Student: The target is a cupin domain-containing protein from Actinomycetes: MPLARGQVKHALPTLGENTATVVVQHIVMPPGGTTGWHYHPGPLLVVVSQGTLTHTLASDLSTETATAGQAFVEAAGLEHGHVGDNLGTEDLIMYAVYFLPAPDSPLAIDMDLPRPGPAGEPDTAPHP

The starting binder is: MKTIVIIVQFPEDAPPDDLELVREILRQIRELVEEEGEVDPDDYDLSATILPDGTIRIDISAKTKEDANLVAAYALEVLFQ

The two are predicted to dock like this:
Amino acid sequence: MPLARGQVKHALPTLGENTATVVVQHIVMPPGGTTGWHYHPGPLLVVVSQGTLTHTLASDLSTETATAGQAFVEAAGLEHGHVGDNLGTEDLIMYAVYFLPAPDSPLAIDMDLPRPGPAGEPDTAPHP
Amino acid sequence: MKTIVIIVQFPEDAPPDDLELVREILRQIRELVEEEGEVDPDDYDLSATILPDGTIRIDISAKTKEDANLVAAYALEVLFQ
Repeated sequence: MPLARGQVKHALPTLGENTATVVVQHIVMPPGGTTGWHYHPGPLLVVVSQGTLTHTLASDLSTETATAGQAFVEAAGLEHGHVGDNLGTEDLIMYAVYFLPAPDSPLAIDMDLPRPGPAGEPDTAPHP
Repeated sequence: MKTIVIIVQFPEDAPPDDLELVREILRQIRELVEEEGEVDPDDYDLSATILPDGTIRIDISAKTKEDANLVAAYALEVLFQ
């Protein structure tokens, strides 16, 4: 499956003046997996290749889904915190392209936020 | 010079001969840069290494950030074709 063909050519605005490092990561999240609440120091291009990502924004708890063949860009910054969940029954397989401001930038920064219901867990897994 | 580093972390899909894969990736990036004609071959450098964990590191340098970004975008296009 061509991964976001043509969308990568549009990566120029996301690269901007401040991107020093780009990390391309293959992520497999088993059913029931979660990223925990987090944000990123730079924007991301996320492409889902299998399964369904459920993506919830911390700001208003709005939720969107992305399935195989869909792609989207996540904005950087604390105000764009979010959580990704695999609520399905198959492995969620996705590719994340991190546009980072420095070579030593972390991929993600955990947020200490409660989830609806139980308290949130620290994010220890790669994520969108 | 302006630099961008691309770190590629999907070696589990790579063929057993990682050096040949790296050479082919760089060749295709240089070919795409030449075909598009927006960056002079004399204005950028492109190299790659395989890190101990199998991760591929691609180093891009260019005279301007605009050119470095263009080469990086072409590199991403090659990686995801």

How does it sit?

Tutor: The structures and the changes in binding all come from a computational model, not from measurements. The binder's first strand pairs with a target strand, with V5, I7 and Q9 making backbone hydrogen bonds to target A20, V22 and V24. Its second helix lies along the target loop from V8 to T19 and reaches target V22, V24, V97 and F99. Edits always refer to the binder, and each design is compared with the best so far, the parent sequence.

Student: What does I7A do? I7 pairs with target V22 and V24 and rests on target V23.

Tutor: It is predicted to diminish binding. Alanine keeps the backbone bonds but no longer reaches target V23, so side-chain packing probably adds to the pairing.

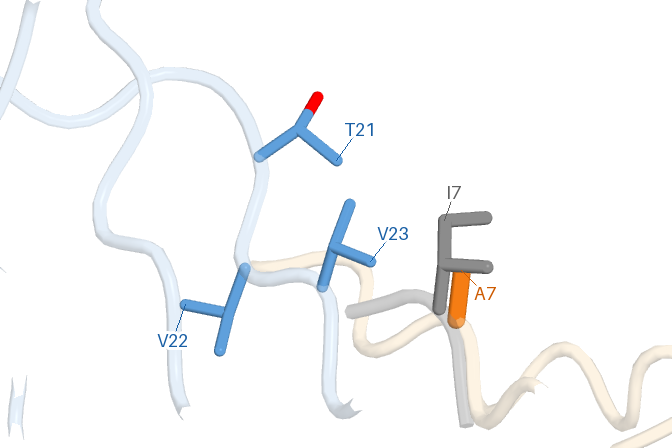
I7A beside target T21, V22 and V23, with the old side chain gray, the new one orange and target residues blue. Here and below, any dashes link polar atoms that lie close in one sampled model; only those that persist from model to model count as bonds in the text.

Student: And Q9V? Besides its backbone bond, Q9 lies against target Q25 and hydrogen-bonds to it.

Tutor: The modelled interface deteriorates sharply. Valine makes backbone bonds to target V24 and H26 but loses Q25, and binder I6 and A72 lose their packing. A long polar side chain seems to suit this spot.

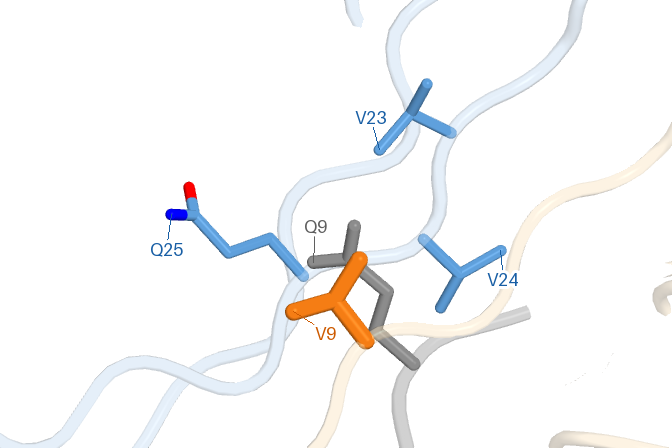
Q9V with target V23, V24 and Q25.

Student: What about F10L+N69A+E77Y? F10 has no steady contact, N69 touches target L15 and bonds to the G16 backbone, and E77 skims the target loop around V8.

Tutor: This design scores below the parent sequence. A69 keeps target L15 but loses the hydrogen bond, L10 only grazes target H26, and Y77 finds no lasting partner. The lost bond may matter, though no edit is isolated.

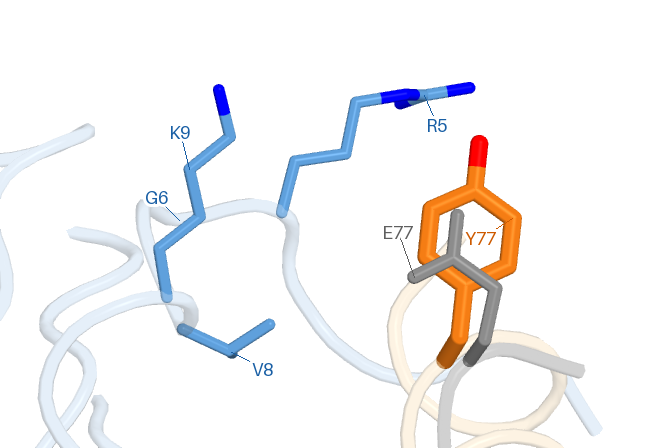
E77Y near target R5, G6, V8 and K9.

Student: Take K65L+N69E+A73S. K65 meets target E17 and bonds to the T19 backbone, N69 holds target L15 and G16, and A73 sits on target L12.

Tutor: Predicted affinity is much lower. All three new residues merely brush the loop. Removing a positive charge and adding a negative one near target E17 could contribute, as could putting polar serine against a leucine.

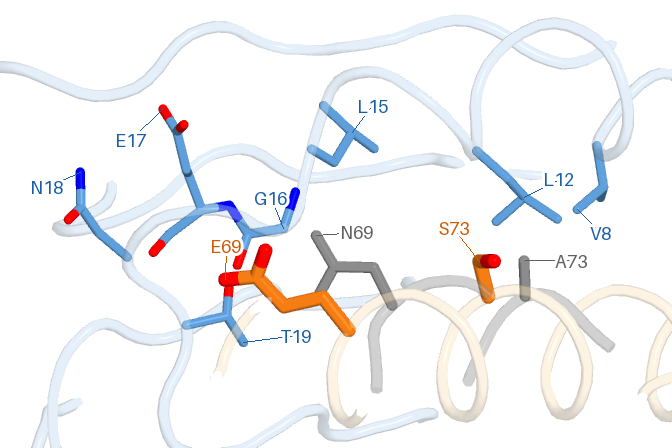
N69E and A73S along target V8, L12 and L15 through T19.

Student: How does I6L+I7Y+A72L fare? The old side chains touch target V22, V23 and L15, respectively.

Tutor: It comes out ahead in the prediction and becomes the parent sequence. L6 and L72 both contact target V22, while Y7 spans target T21 and V23. Binder K65 switches its hydrogen bond to target N18, and N69 loses its loop contacts. Fuller coverage of the target strand plausibly outweighs that loss, but the edits share the credit.

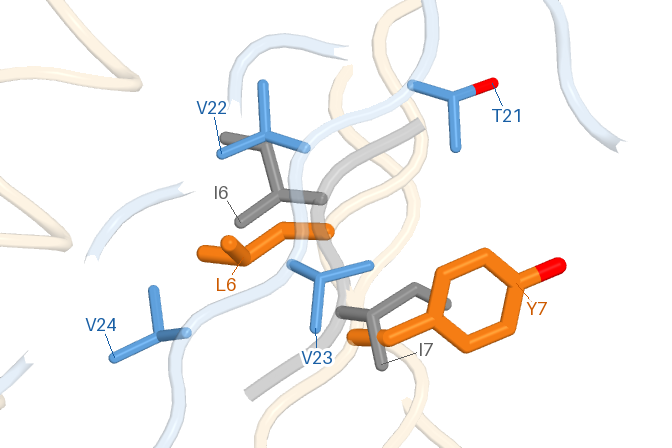
I7Y and I6L against target T21 through V24.

Student: What happens with P11V+Y74Q+L76G? Here P11 rests on target H26, Y74 on target K9, and L76 on target L12 and V97.

Tutor: It scores far below the parent sequence, and the model cannot place the binder reliably. Glycine removes a hydrophobic side chain and tends to destabilize helices, making it one suspect among the three.

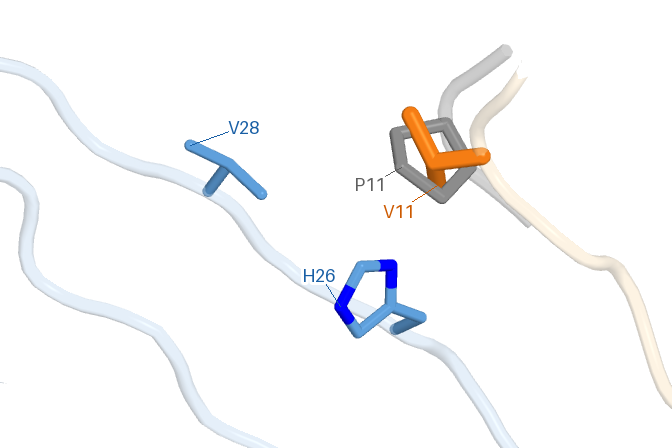
P11V near target H26 and V28.

Student: And L6Y, replacing the leucine against target V22?

Tutor: The modelled interface deteriorates greatly, leaving no trustworthy binding arrangement. Tyrosine may be too bulky or polar for a space that accepts leucine or isoleucine.

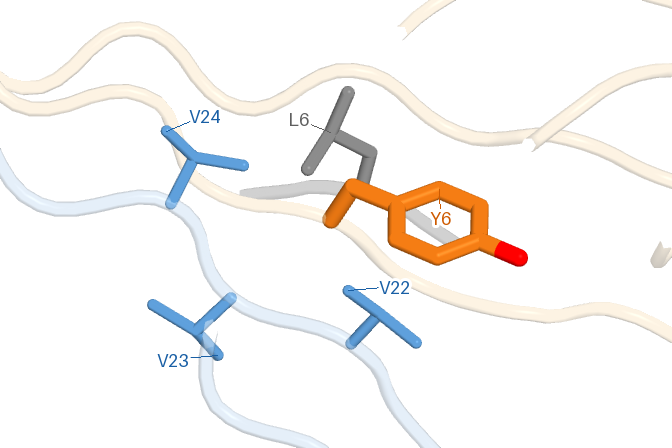
L6Y beside target V22, V23 and V24.

Student: What of Q9T+P11T+A73L? Q9 now touches target V23 and Q25 and pairs with V24 and H26. P11 contacts target H26, and A73 target L12.

Tutor: Predicted affinity is lower. T11 adds hydrogen bonds to target H26 and V28, and L73 reaches target K9 as well as L12. However, T9 keeps only its backbone bonds, and binder L72 leaves target V22. Those losses may outweigh the gains.

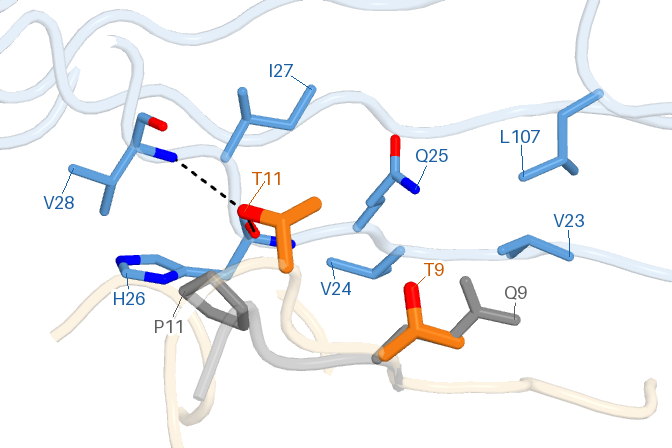
Q9T and P11T with target V23 through V28 and L107.

Student: Consider Q9M+E38N+E77A. Q9 hydrogen-bonds to target Q25, while both glutamates just graze target K9.

Tutor: That falls far behind in the prediction. Methionine keeps the packing and backbone pairing but loses the bond to Q25, and neither N38 nor A77 holds a contact. This fits a preference for glutamine, although losing two negative charges near a lysine could also matter.

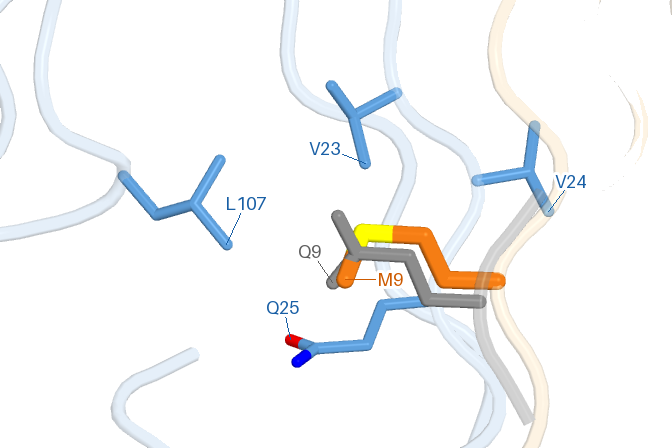
Q9M among target V23, V24, Q25 and L107.

Student: What does L76I do? The leucine lies against target L12 and V97.

Tutor: It is predicted to boost binding, so it joins the parent sequence. Isoleucine keeps target L12 and trades V97 for F99. The binder shifts, bringing its V8 onto target L3 and V24, while its Q9 gives up the bond to target Q25 and bonds differently to the H26 backbone. The altered branching may let the whole surface seat better.

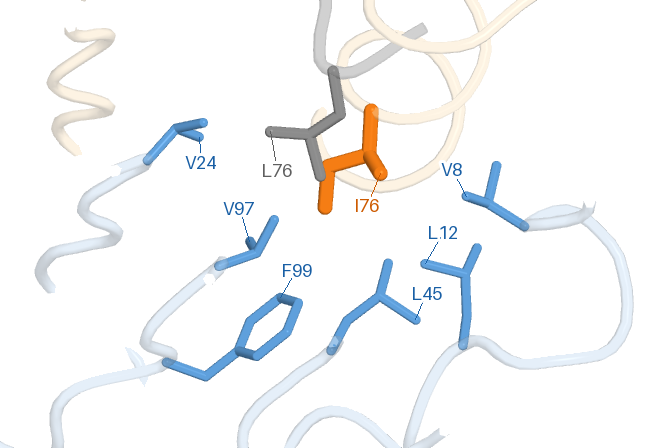
L76I among target V8, L12, V24, L45, V97 and F99.

Student: How about F80W? F80 now nestles among target L3, V8, V47, Y95 and V97, with a backbone bond to G6.

Tutor: The modelled interface deteriorates. Tryptophan reaches target M1, A4 and R5 but loses L3, V97 and the G6 bond. The binder moves, and its V8 loses its packing. The larger ring probably fits this pocket less well.

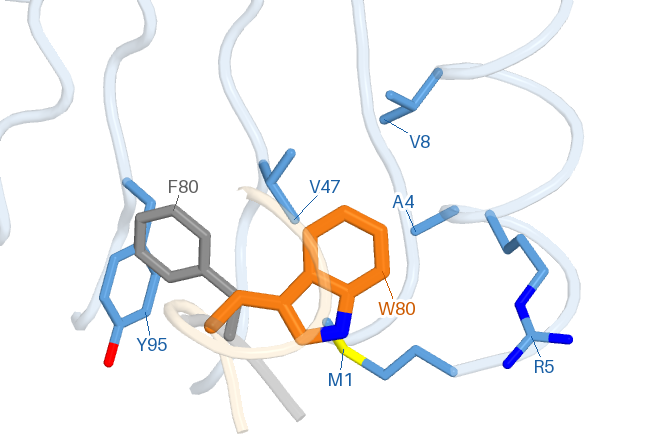
F80W with target M1, A4, R5, V8, V47 and Y95, the old binder overlaid on the new pose.

Student: And F80A, in that same pocket?

Tutor: It scores below the parent sequence. Alanine touches only target Y95, and the binder again shifts. With both larger and smaller side chains behind, phenylalanine appears well matched to the space.

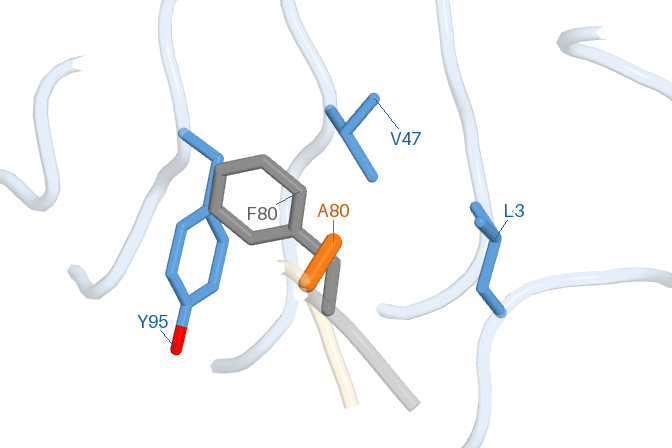
F80A with target L3, V47 and Y95, the old binder overlaid on the new pose.

Student: What about V8I+K65L+L72A? Binder V8 touches target L3 and V24, K65 engages target E17 and T19, and L72 contacts target L15, V22 and F99.

Tutor: Together they are predicted to diminish binding greatly. The binder shifts, I8 scarcely reaches target V24, L65 touches only target G16, and A72 has no steady partner. Both hydrophobic and polar contacts vanish, so the cause is hard to assign.

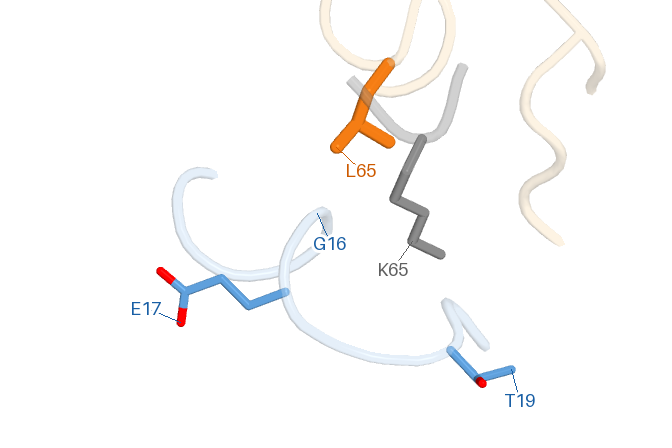
K65L beside target G16, E17 and T19.

Student: What about L72H alone, between target L15, V22 and F99?

Tutor: Predicted affinity drops steeply, and the binder's placement becomes uncertain. A polar ring is probably poorly accommodated among those hydrophobic side chains.

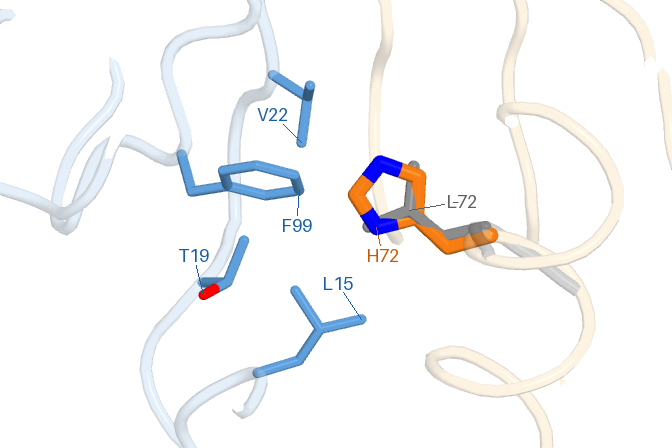
L72H near target L15, T19, V22 and F99, the variant overlaid on the earlier pose.

Student: And L6V, at the leucine touching target V22?

Tutor: It comes out far behind in the prediction. Valine still touches V22, so the local contact doesn't explain the drop. Binder V8 and F10 both lose target L3, suggesting that the shorter side chain changes how the strand sits.

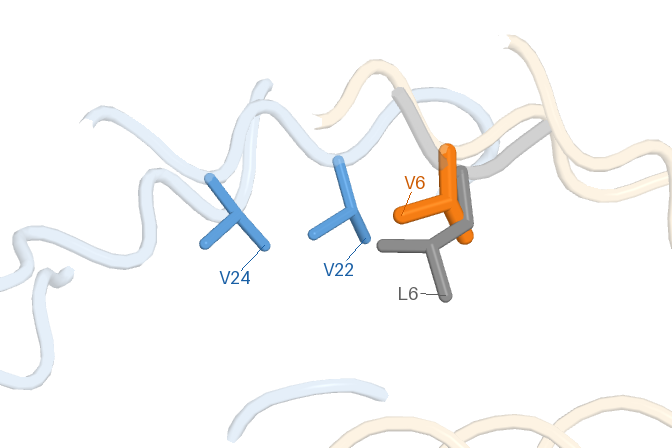
L6V beside target V22 and V24.

Student: How does Y7E+L26F+F80R do? Y7 covers target T21 and V23, L26 has no steady target contact, and F80 occupies the pocket by target V47.

Tutor: It scores far below the parent sequence, with no dependable docking. Replacing two aromatic contacts with charges is a likely cause, though L26F might also disturb the binder's fold.

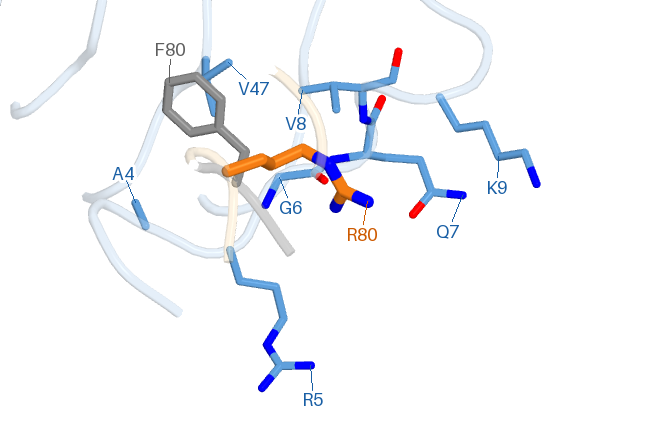
F80R near target A4 through K9 and V47, the variant overlaid on the earlier pose.

Student: What does P11Q do? The proline rests on target H26.

Tutor: The modelled interface deteriorates markedly. Glutamine hydrogen-bonds to target H26 and also touches V28, but binder V8 loses target L3 and V24. Proline's rigidity may help position the neighboring strand.

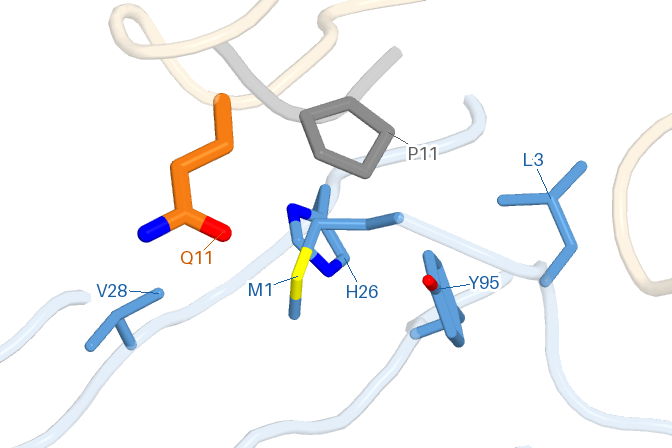
P11Q with target M1, L3, H26, V28 and Y95.

Student: Which design is best overall?

Tutor: The one carrying I6L+I7Y+A72L+L76I. Its interface is modelled confidently, and it scores far above the start. Its sequence is: MKTIVLYVQFPEDAPPDDLELVREILRQIRELVEEEGEVDPDDYDLSATILPDGTIRIDISAKTKEDANLVLAYAIEVLFQ

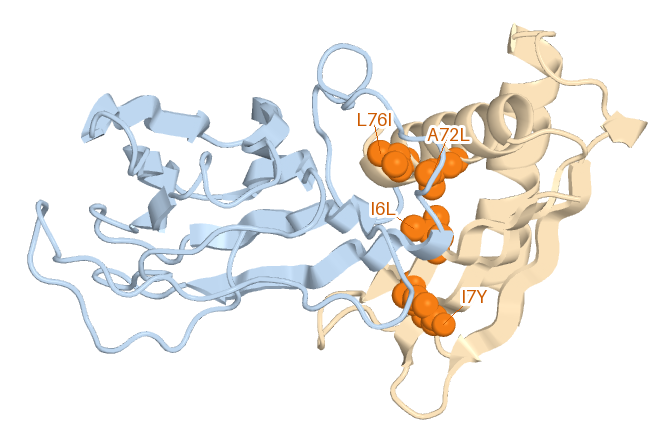
The final complex, with the target pale blue, the binder pale orange and the changed side chains as orange spheres.

Student: So what does this target want from a binder?

Tutor: The predictions favor a strand pairing with target A20, V22 and V24, backed by closely fitted hydrophobic side chains. On the binder's strand, that means leucine at 6 against target V22, a large residue such as tyrosine at 7 over target T21 and V23, and hydrogen-bonding glutamine at 9, with proline at 11 just beyond. On its helix, they favor leucine at 72 and isoleucine at 76 against the patch formed by target L12, L15, V22 and F99, and phenylalanine at 80 in the pocket around target V47 and Y95. Lysine at 65 near target E17 also seems useful, though it changes only alongside other edits.

They argue against polar or charged groups in the hydrophobic sites, against enlarging or shrinking binder positions 6 and 80, and against new hydrogen bonds that come at the expense of packing elsewhere.